User: The target is a RiboL-PSP-HEPN domain-containing protein from Psychrobacter: MRIRNLEQLEKSMVSDLTWRRRELTTLKFMIQENSAIHKKNILHRAAIALLYSHWEGHVKHCSLVYLSYLNSLGLHCDQIADNFIQLNLSSYFDVNLSMKSTKNQKAIHDYFSRLSDVTFKVVENKTIDTKSNLNSEVLLNILSQLGLPSNEFELKSTLIDTVLLKNRNAVVHGEMLNADGLRNTYNEIEDDLLYLIETFHNLVNSAAANGLYLKQ

The starting binder is a nanobody: QVQLVESGGGSVQPGGSLRLSCVVSGYTFNTFGYGWFRQVPGKGLEWVSGIRRLLGKTYYADSVKGRFTISQDNAKNTVYLQMNSLKPEDTAMYYCAANKKYPKPSLDYDYWGKGTQVTVSS

The predicted pose of the binder on its target:
Amino acid sequence: MRIRNLEQLEKSMVSDLTWRRRELTTLKFMIQENSAIHKKNILHRAAIALLYSHWEGHVKHCSLVYLSYLNSLGLHCDQIADNFIQLNLSSYFDVNLSMKSTKNQKAIHDYFSRLSDVTFKVVENKTIDTKSNLNSEVLLNILSQLGLPSNEFELKSTLIDTVLLKNRNAVVHGEMLNADGLRNTYNEIEDDLLYLIETFHNLVNSAAANGLYLKQ
Amino acid sequence: QVQLVESGGGSVQPGGSLRLSCVVSGYTFNTFGYGWFRQVPGKGLEWVSGIRRLLGKTYYADSVKGRFTISQDNAKNTVYLQMNSLKPEDTAMYYCAANKKYPKPSLDYDYWGKGTQVTVSS
């Protein structure tokens, strides 16, 4: 996927939400249409898992789209924010680079000394990792990598970790809840997870539109 | 800076229908949801309905559930409130609002329109 402008960035991110929203809406209708308690329980468990999965998936999609957009701009590292200069190191140096080598120390010094000669280009899917466990620490690391403001998510750290625990207890670890417990768990987390999805989506759109990636 | 302009109000007999429109303009990247509110003269504002801008989940006050439908059309930057089976109690000034959080039954909205009058009487 190649993102070359803001219109394509927004379209890709909205397209990702459209099918995710359709799945959640469809599951809600299926739950409402079923009268059998055991079928409602299965569908509620699926809905909890799907809702959490869409949160993690949209975070990953928006992150990859943002990096793809930045890759297309042809910017040099003297033009971009410090976090992207740091992120771009993985394009030039092996992650196992020995810092004891004088040769390696010089190479790193030269990278930072000649930023106008360094093109920003990263491999998106090797750079961003939700760890299949998007807790508050993992999310804050992704925000730091992307140079995105983290204050809204820092205020929600306990919520993020609590939602992950509830998903794990209900679905991932196979813990069984009664029908009321499953319905209550979904209702407790739905609006908060939708808000987290929307917050990350809007942050990426705003960062791209306002040039937050540029050196200032 | 989000601006909201309501239209579609008017007079209708009980049991009738009206469709309110709210045209949204300005910078919406920080806007998460839209709401409809109403005010009967001499009473406070009452939350009627809400919709999430991105994910489309809808919310309704118990007094309008089953009769009113909120929707949006992104191509026209417009939020709608379809009001069916109208009652004299629905007579009010109707306001469109937008906020930086998902729509809730609260007055904590960041941007407000000027309102459109709905009158249900014989």

Where does it sit?

Reply: On a helical surface, with its CDR loops around target residues Asp191, Leu194, Tyr195, Glu198, Asn202 and Asn205. Numbering is sequential along each chain, not by an antibody scheme. All structures and binding effects here are predictions, not experimental findings.

User: Is the binder variant Phe32Trp worth synthesizing for tighter binding?

Reply: No, it is predicted to bind far worse. In CDR1, Phe32 rests against the target's Tyr195, Glu198, Thr199 and Asn202. With tryptophan no reliable pose emerges, suggesting that the site has little spare room.

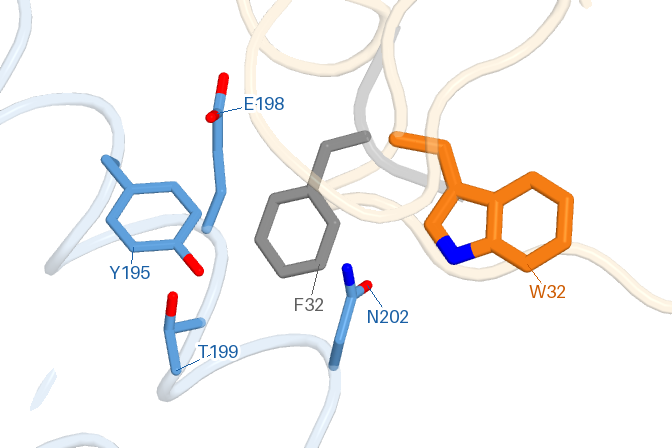
Phe32Trp is overlaid on the earlier pose, with the old side chain gray, the new one orange, and target Tyr195, Glu198, Thr199 and Asn202 blue. Here and below, any dashes link polar atoms that lie close in one sampled model; the discussion ignores those that don't recur across predictions.

User: Do Leu55Ala, Lys101Thr and Tyr102Asp make it stick better?

Reply: No, modelled binding is much worse, with no dependable placement. Leu55 in CDR2 meets target Leu17, Leu194, Ile197 and Glu198, while both CDR3 residues lean on target Tyr195. Lost packing is plausible, but no single mutation can be blamed.

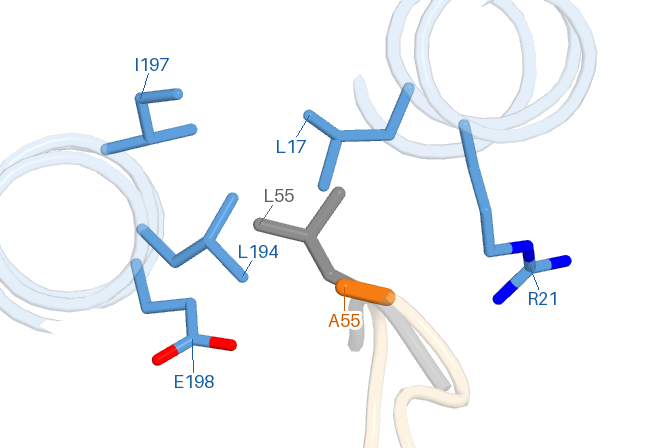
Leu55Ala is laid onto the earlier pose near target Leu17, Leu194 and Ile197.

User: Do Phe29Leu and Leu55Thr push affinity up or down?

Reply: Sharply down, in the prediction. Phe29 in CDR1 lies against target Asn205 and Ala209. Shrinking it and Leu55 together may weaken both patches, and the binder has no clear pose.

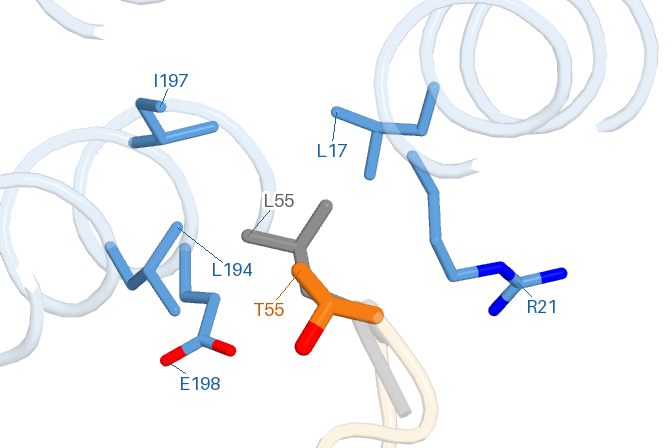
Leu55Thr is laid onto the earlier pose near target Leu17, Leu194 and Glu198.

User: Is Arg52Gln worth making?

Reply: No, it is expected to bind far worse. Arg52 in CDR2 forms salt bridges with target Asp191 and Glu198. Neutral glutamine cannot pair with those charges, which may explain why the variant cannot be placed reliably.

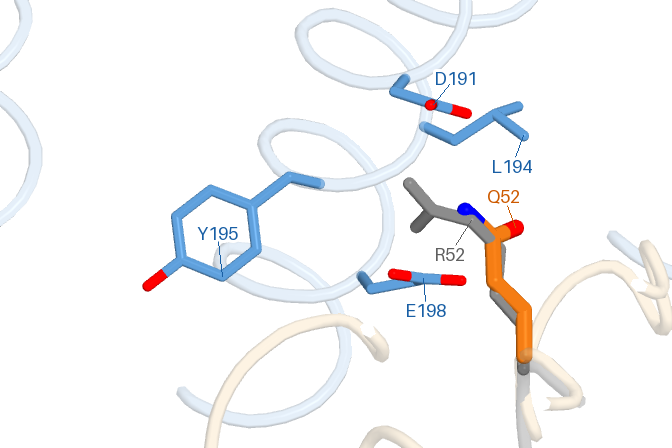
Arg52Gln is overlaid on the earlier pose beside target Asp191 and Glu198.

User: Do Phe29Tyr and Asn30Asp improve binding?

Reply: Yes, predicted binding improves, and this variant becomes the baseline for further mutations. Tyr29 still meets target Asn205 and Ala209, and adds packing and a hydrogen bond to Glu10, which suits its hydroxyl. Position 30, previously without steady contact, grazes target Asn202, while binder Tyr102 leaves target Asp191. The mutations' shares cannot be separated.

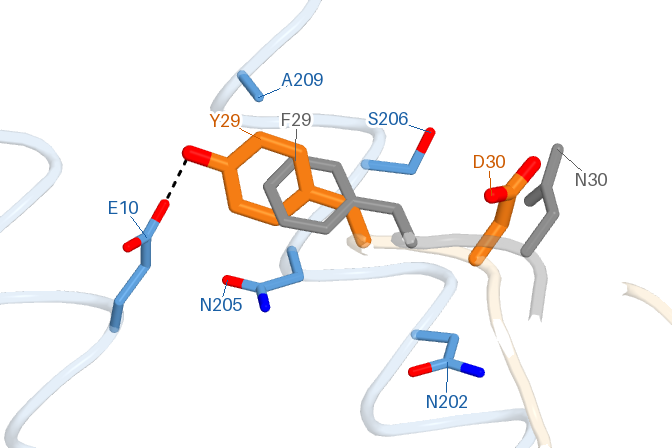
Phe29Tyr and Asn30Asp appear with target Glu10, Asn202, Asn205 and Ala209.

User: Does Thr31Ile move affinity up or down?

Reply: Far down, as computed, with no trustworthy pose. Thr31 in CDR1 hydrogen-bonds to target Asn202 through its backbone, which isoleucine could also do, so the contacts do not explain this.

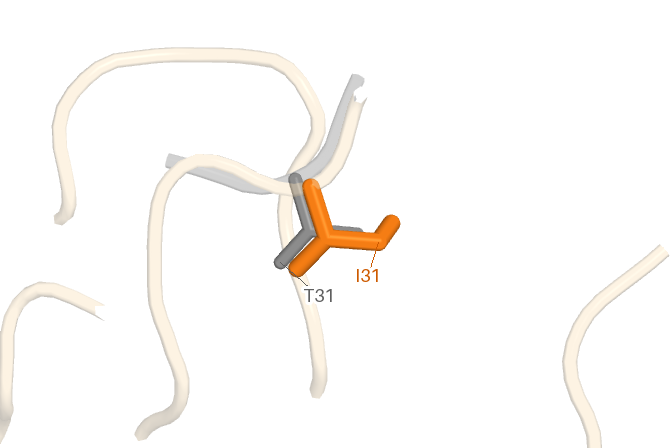
Thr31Ile is shown with no target residue near enough to draw.

User: Is Thr31Ile with Leu55Ser and Tyr102Met worth synthesizing?

Reply: Probably not; predicted binding is about unchanged, so the baseline stays. Ile31 keeps the backbone bond, and Met102 still meets target Tyr195. Ser55 trades hydrophobic packing for hydrogen bonds to target Arg21 and Glu198. Binder Tyr27 gains contact with target Leu6, Asn205 and Ala209, while binder Tyr29 and Arg52 lose some contacts.

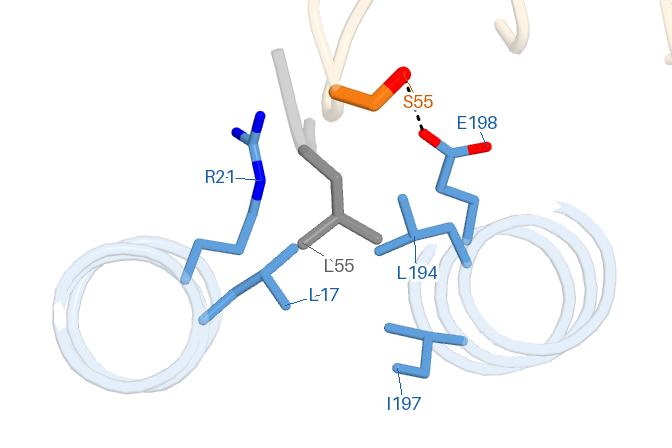
Leu55Ser appears with target Leu17, Arg21 and Glu198.

User: Does Leu55Ser alone make it stick better?

Reply: No, modelled binding is much worse. Serine makes the same hydrogen bonds, but the pose shifts and binder Phe32 loses its packing against target Tyr195 and Glu198. Its effect apparently depends on the accompanying mutations.

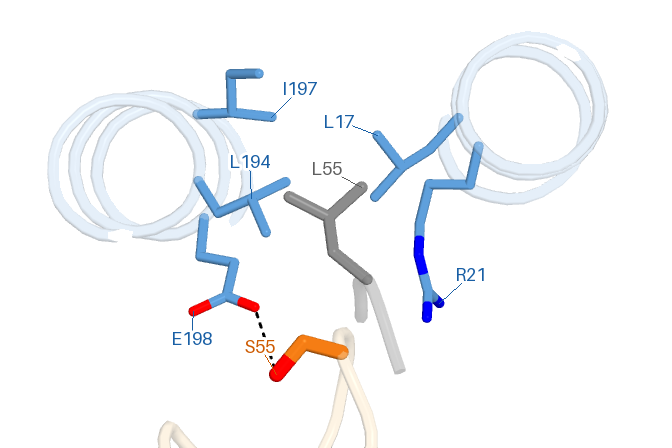
Leu55Ser is shown among target Arg21, Leu194, Ile197 and Glu198.

User: Which way do Tyr29Leu and Leu55Lys push affinity?

Reply: Steeply down, by prediction, with no credible placement. Leucine lacks the hydroxyl for bonding to target Glu10, and lysine brings charge to the largely hydrophobic patch around target Leu194. Either could contribute.

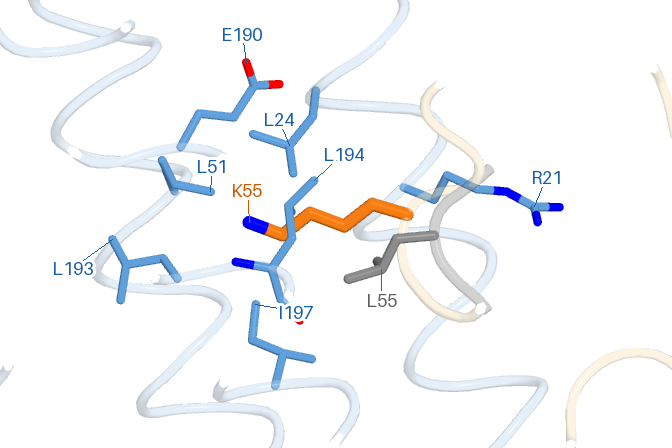
Leu55Lys is laid onto the earlier pose near target Arg21, Leu194 and Ile197.

User: Is Arg52Phe with Leu55Phe worth making?

Reply: No, expected binding is far weaker, and the pose is uncertain. Position 52 gives up its salt bridge to target Glu198, and a ring at 55 may crowd the space that leucine fills.

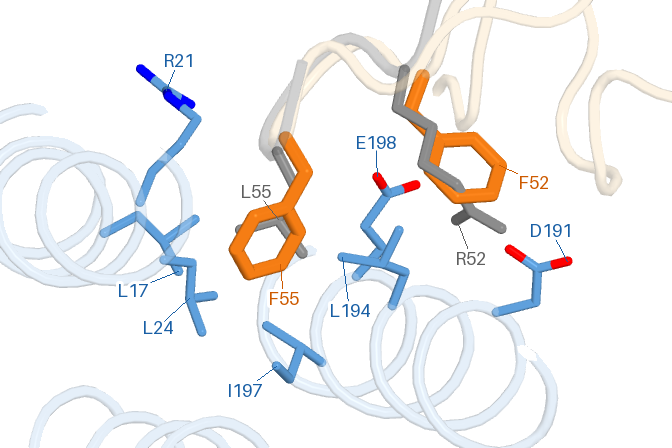
Arg52Phe and Leu55Phe appear with target Asp191, Leu194 and Glu198.

User: Do Thr31Ile, Gly33Ile and Leu55Ser tighten binding?

Reply: Yes, computed binding improves, and all three join the baseline. Ile31 keeps its backbone bond to target Asn202, and Ser55 again swaps packing for bonds to target Arg21 and Glu198. Binder Tyr27 engages target Leu6, Asn205 and Ala209, though binder Tyr29, Phe32 and Arg52 shed some contacts. Position 33 has no steady target contact before or after; replacing flexible glycine might steady CDR1, but no variant isolates that change.

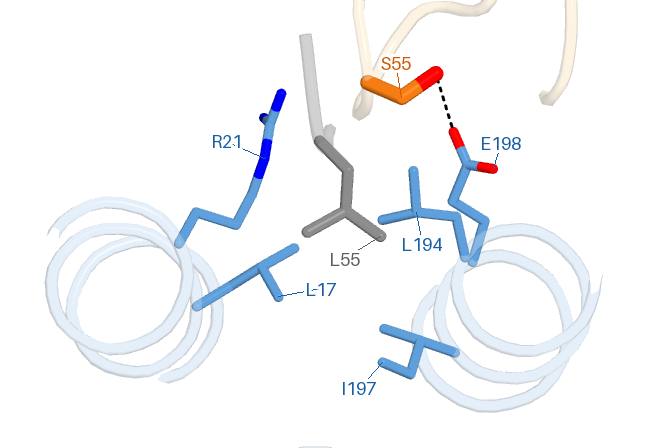
Leu55Ser is drawn beside target Arg21, Leu194 and Glu198.

User: Does Tyr27Asn raise or lower affinity?

Reply: It greatly lowers predicted affinity. The short asparagine keeps none of tyrosine's contacts with target Leu6, Asn205 and Ala209. The pose shifts and binder Tyr29 and Asp30 also lose contacts, suggesting that the ring anchors this end of CDR1.

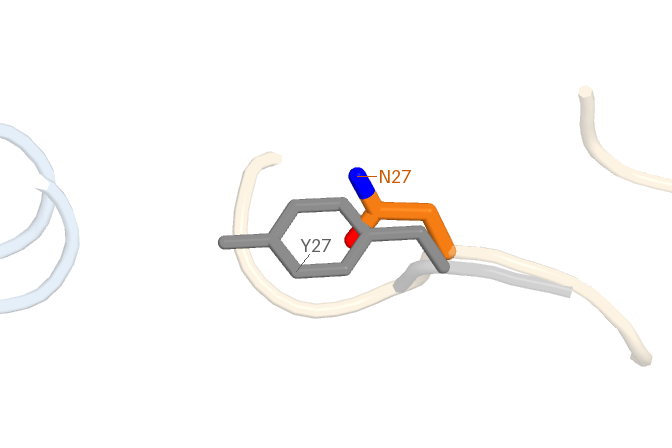
Tyr27Asn is shown with the old binder laid onto the new pose and no target residue close enough to draw.

User: Is Asp30Gly worth synthesizing?

Reply: No, it is predicted to bind far worse, without a reliable pose. In this baseline Asp30 touches and hydrogen-bonds to target Ser206. Glycine removes the side chain and may loosen the loop.

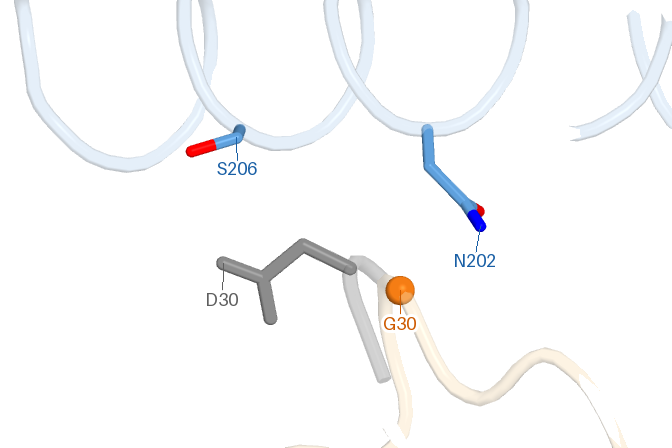
Asp30Gly appears with target Asn202 and Ser206.

User: Does Tyr102Phe make it stick better?

Reply: Yes, modelled binding improves, and Phe102 enters the baseline. Tyrosine rests against target Tyr195, whereas phenylalanine, lacking the hydroxyl, only brushes it. The contacts do not account for the gain.

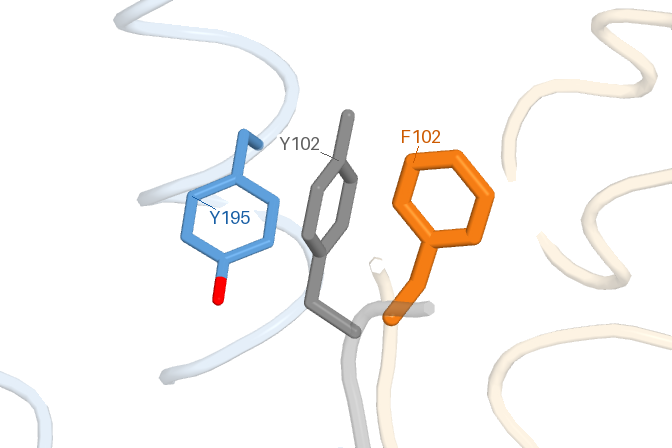
Tyr102Phe appears beside target Tyr195.

User: Do Tyr29Glu and Arg53Tyr send affinity up or down?

Reply: Far down, as predicted, with no dependable pose. Binder Tyr29 lies against target Glu10 and Asn205, and Arg53 in CDR2 forms a salt bridge with Glu10 and a hydrogen bond to target Asn202. Removing a positive charge while adding a negative one near Glu10 plausibly turns attraction into repulsion.

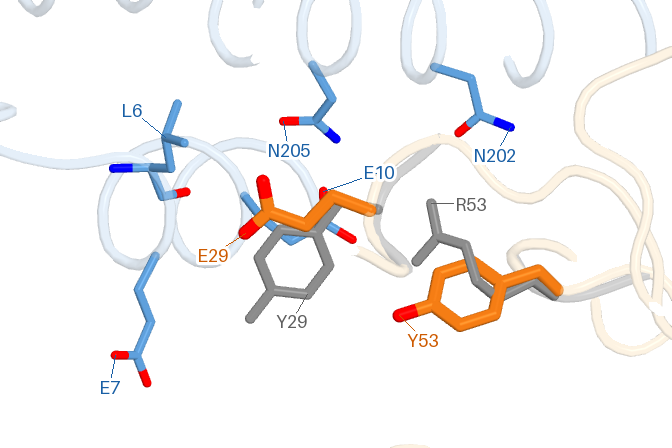
Tyr29Glu and Arg53Tyr are overlaid on the earlier pose near target Glu10, Asn202 and Asn205.

User: Is Phe32Tyr worth making?

Reply: No, computed binding is much worse. The ring still meets target Tyr195 and Glu198 and even adds a hydrogen bond to Glu198, so the contacts leave the loss unexplained. As with tryptophan, a larger, more polar ring may fit poorly.

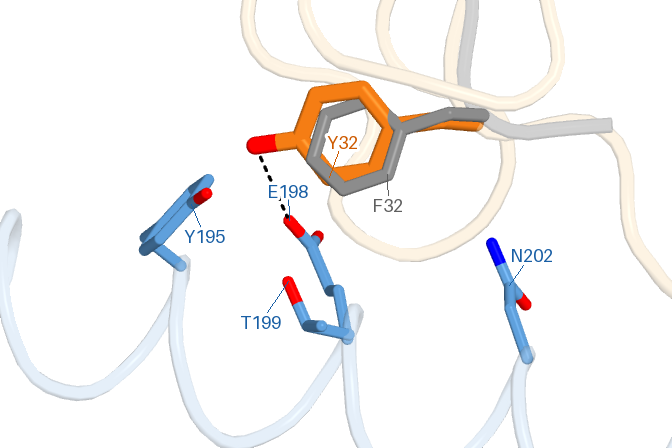
Phe32Tyr appears with target Tyr195, Glu198, Thr199 and Asn202.

User: Does Phe102Trp improve binding?

Reply: No, predicted binding falls sharply. Tryptophan presses against target Tyr195, which phenylalanine only skims. Its bulk may carry a cost, but the contacts do not reveal one.

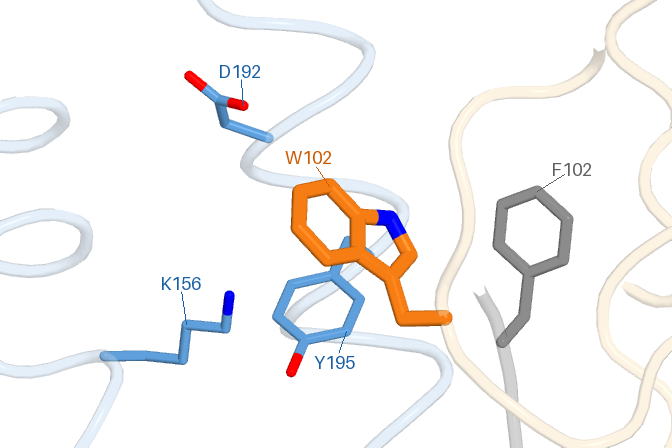
Phe102Trp appears with target Lys156, Asp192 and Tyr195.

User: Do Tyr29Leu, Ile33Met and Arg52Phe push affinity up or down?

Reply: Strongly down, as modelled, with no clear placement. The variant removes the ring lying against target Glu10 and Asn205, and the salt bridge to Glu198. Ile33 has no steady target contact, so methionine's part is unclear.

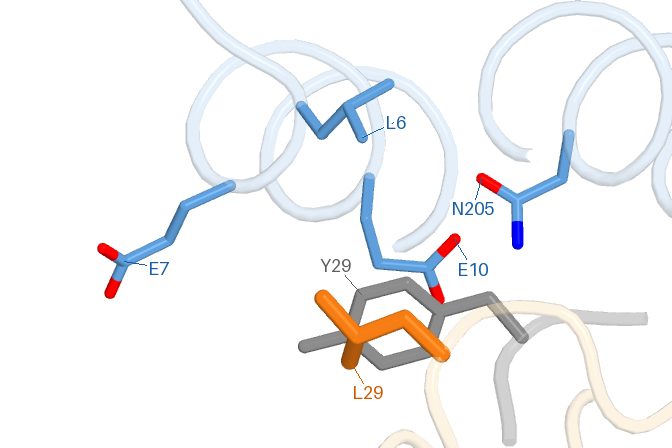
Tyr29Leu appears with target Leu6, Glu7, Glu10 and Asn205.

User: Which design is best overall?

Reply: The one carrying Phe29Tyr, Asn30Asp, Thr31Ile, Gly33Ile, Leu55Ser and Tyr102Phe. It is predicted to bind far better than the start, with a confidently modelled interface.

Its sequence is: QVQLVESGGGSVQPGGSLRLSCVVSGYTYDIFIYGWFRQVPGKGLEWVSGIRRLSGKTYYADSVKGRFTISQDNAKNTVYLQMNSLKPEDTAMYYCAANKKFPKPSLDYDYWGKGTQVTVSS

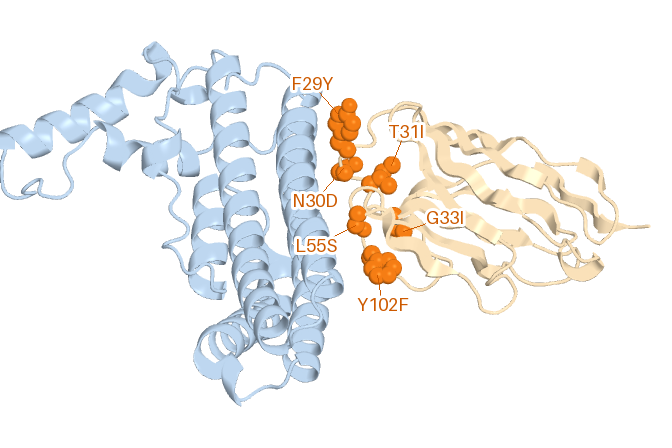
The final complex shows the target pale blue and the binder pale orange, with side chains that differ from the start as orange spheres.

User: What does this target want from a binder?

Reply: The predictions favor an aromatic CDR1: Tyr27 against target Leu6, Asn205 and Ala209, Tyr29 against target Glu10 and Asn205, and Phe32 against target Tyr195 and Glu198, with Asp30 beside target Ser206. They also favor positive side chains facing the target's acids, pairing binder Arg52, Arg53, Lys57 and Lys101 with Glu198, Glu10, Asp191 and Glu152, respectively.

On the binder, small, polar Ser55 is favored in combination with Ile31 and Ile33, though Ser55 and Ile31 each fare badly alone. Position 102 does better with phenylalanine than with tyrosine or tryptophan. The predictions argue against enlarging Phe32, trimming Tyr27 or Asp30, or neutralizing Arg52, and against assuming that an added contact means tighter binding.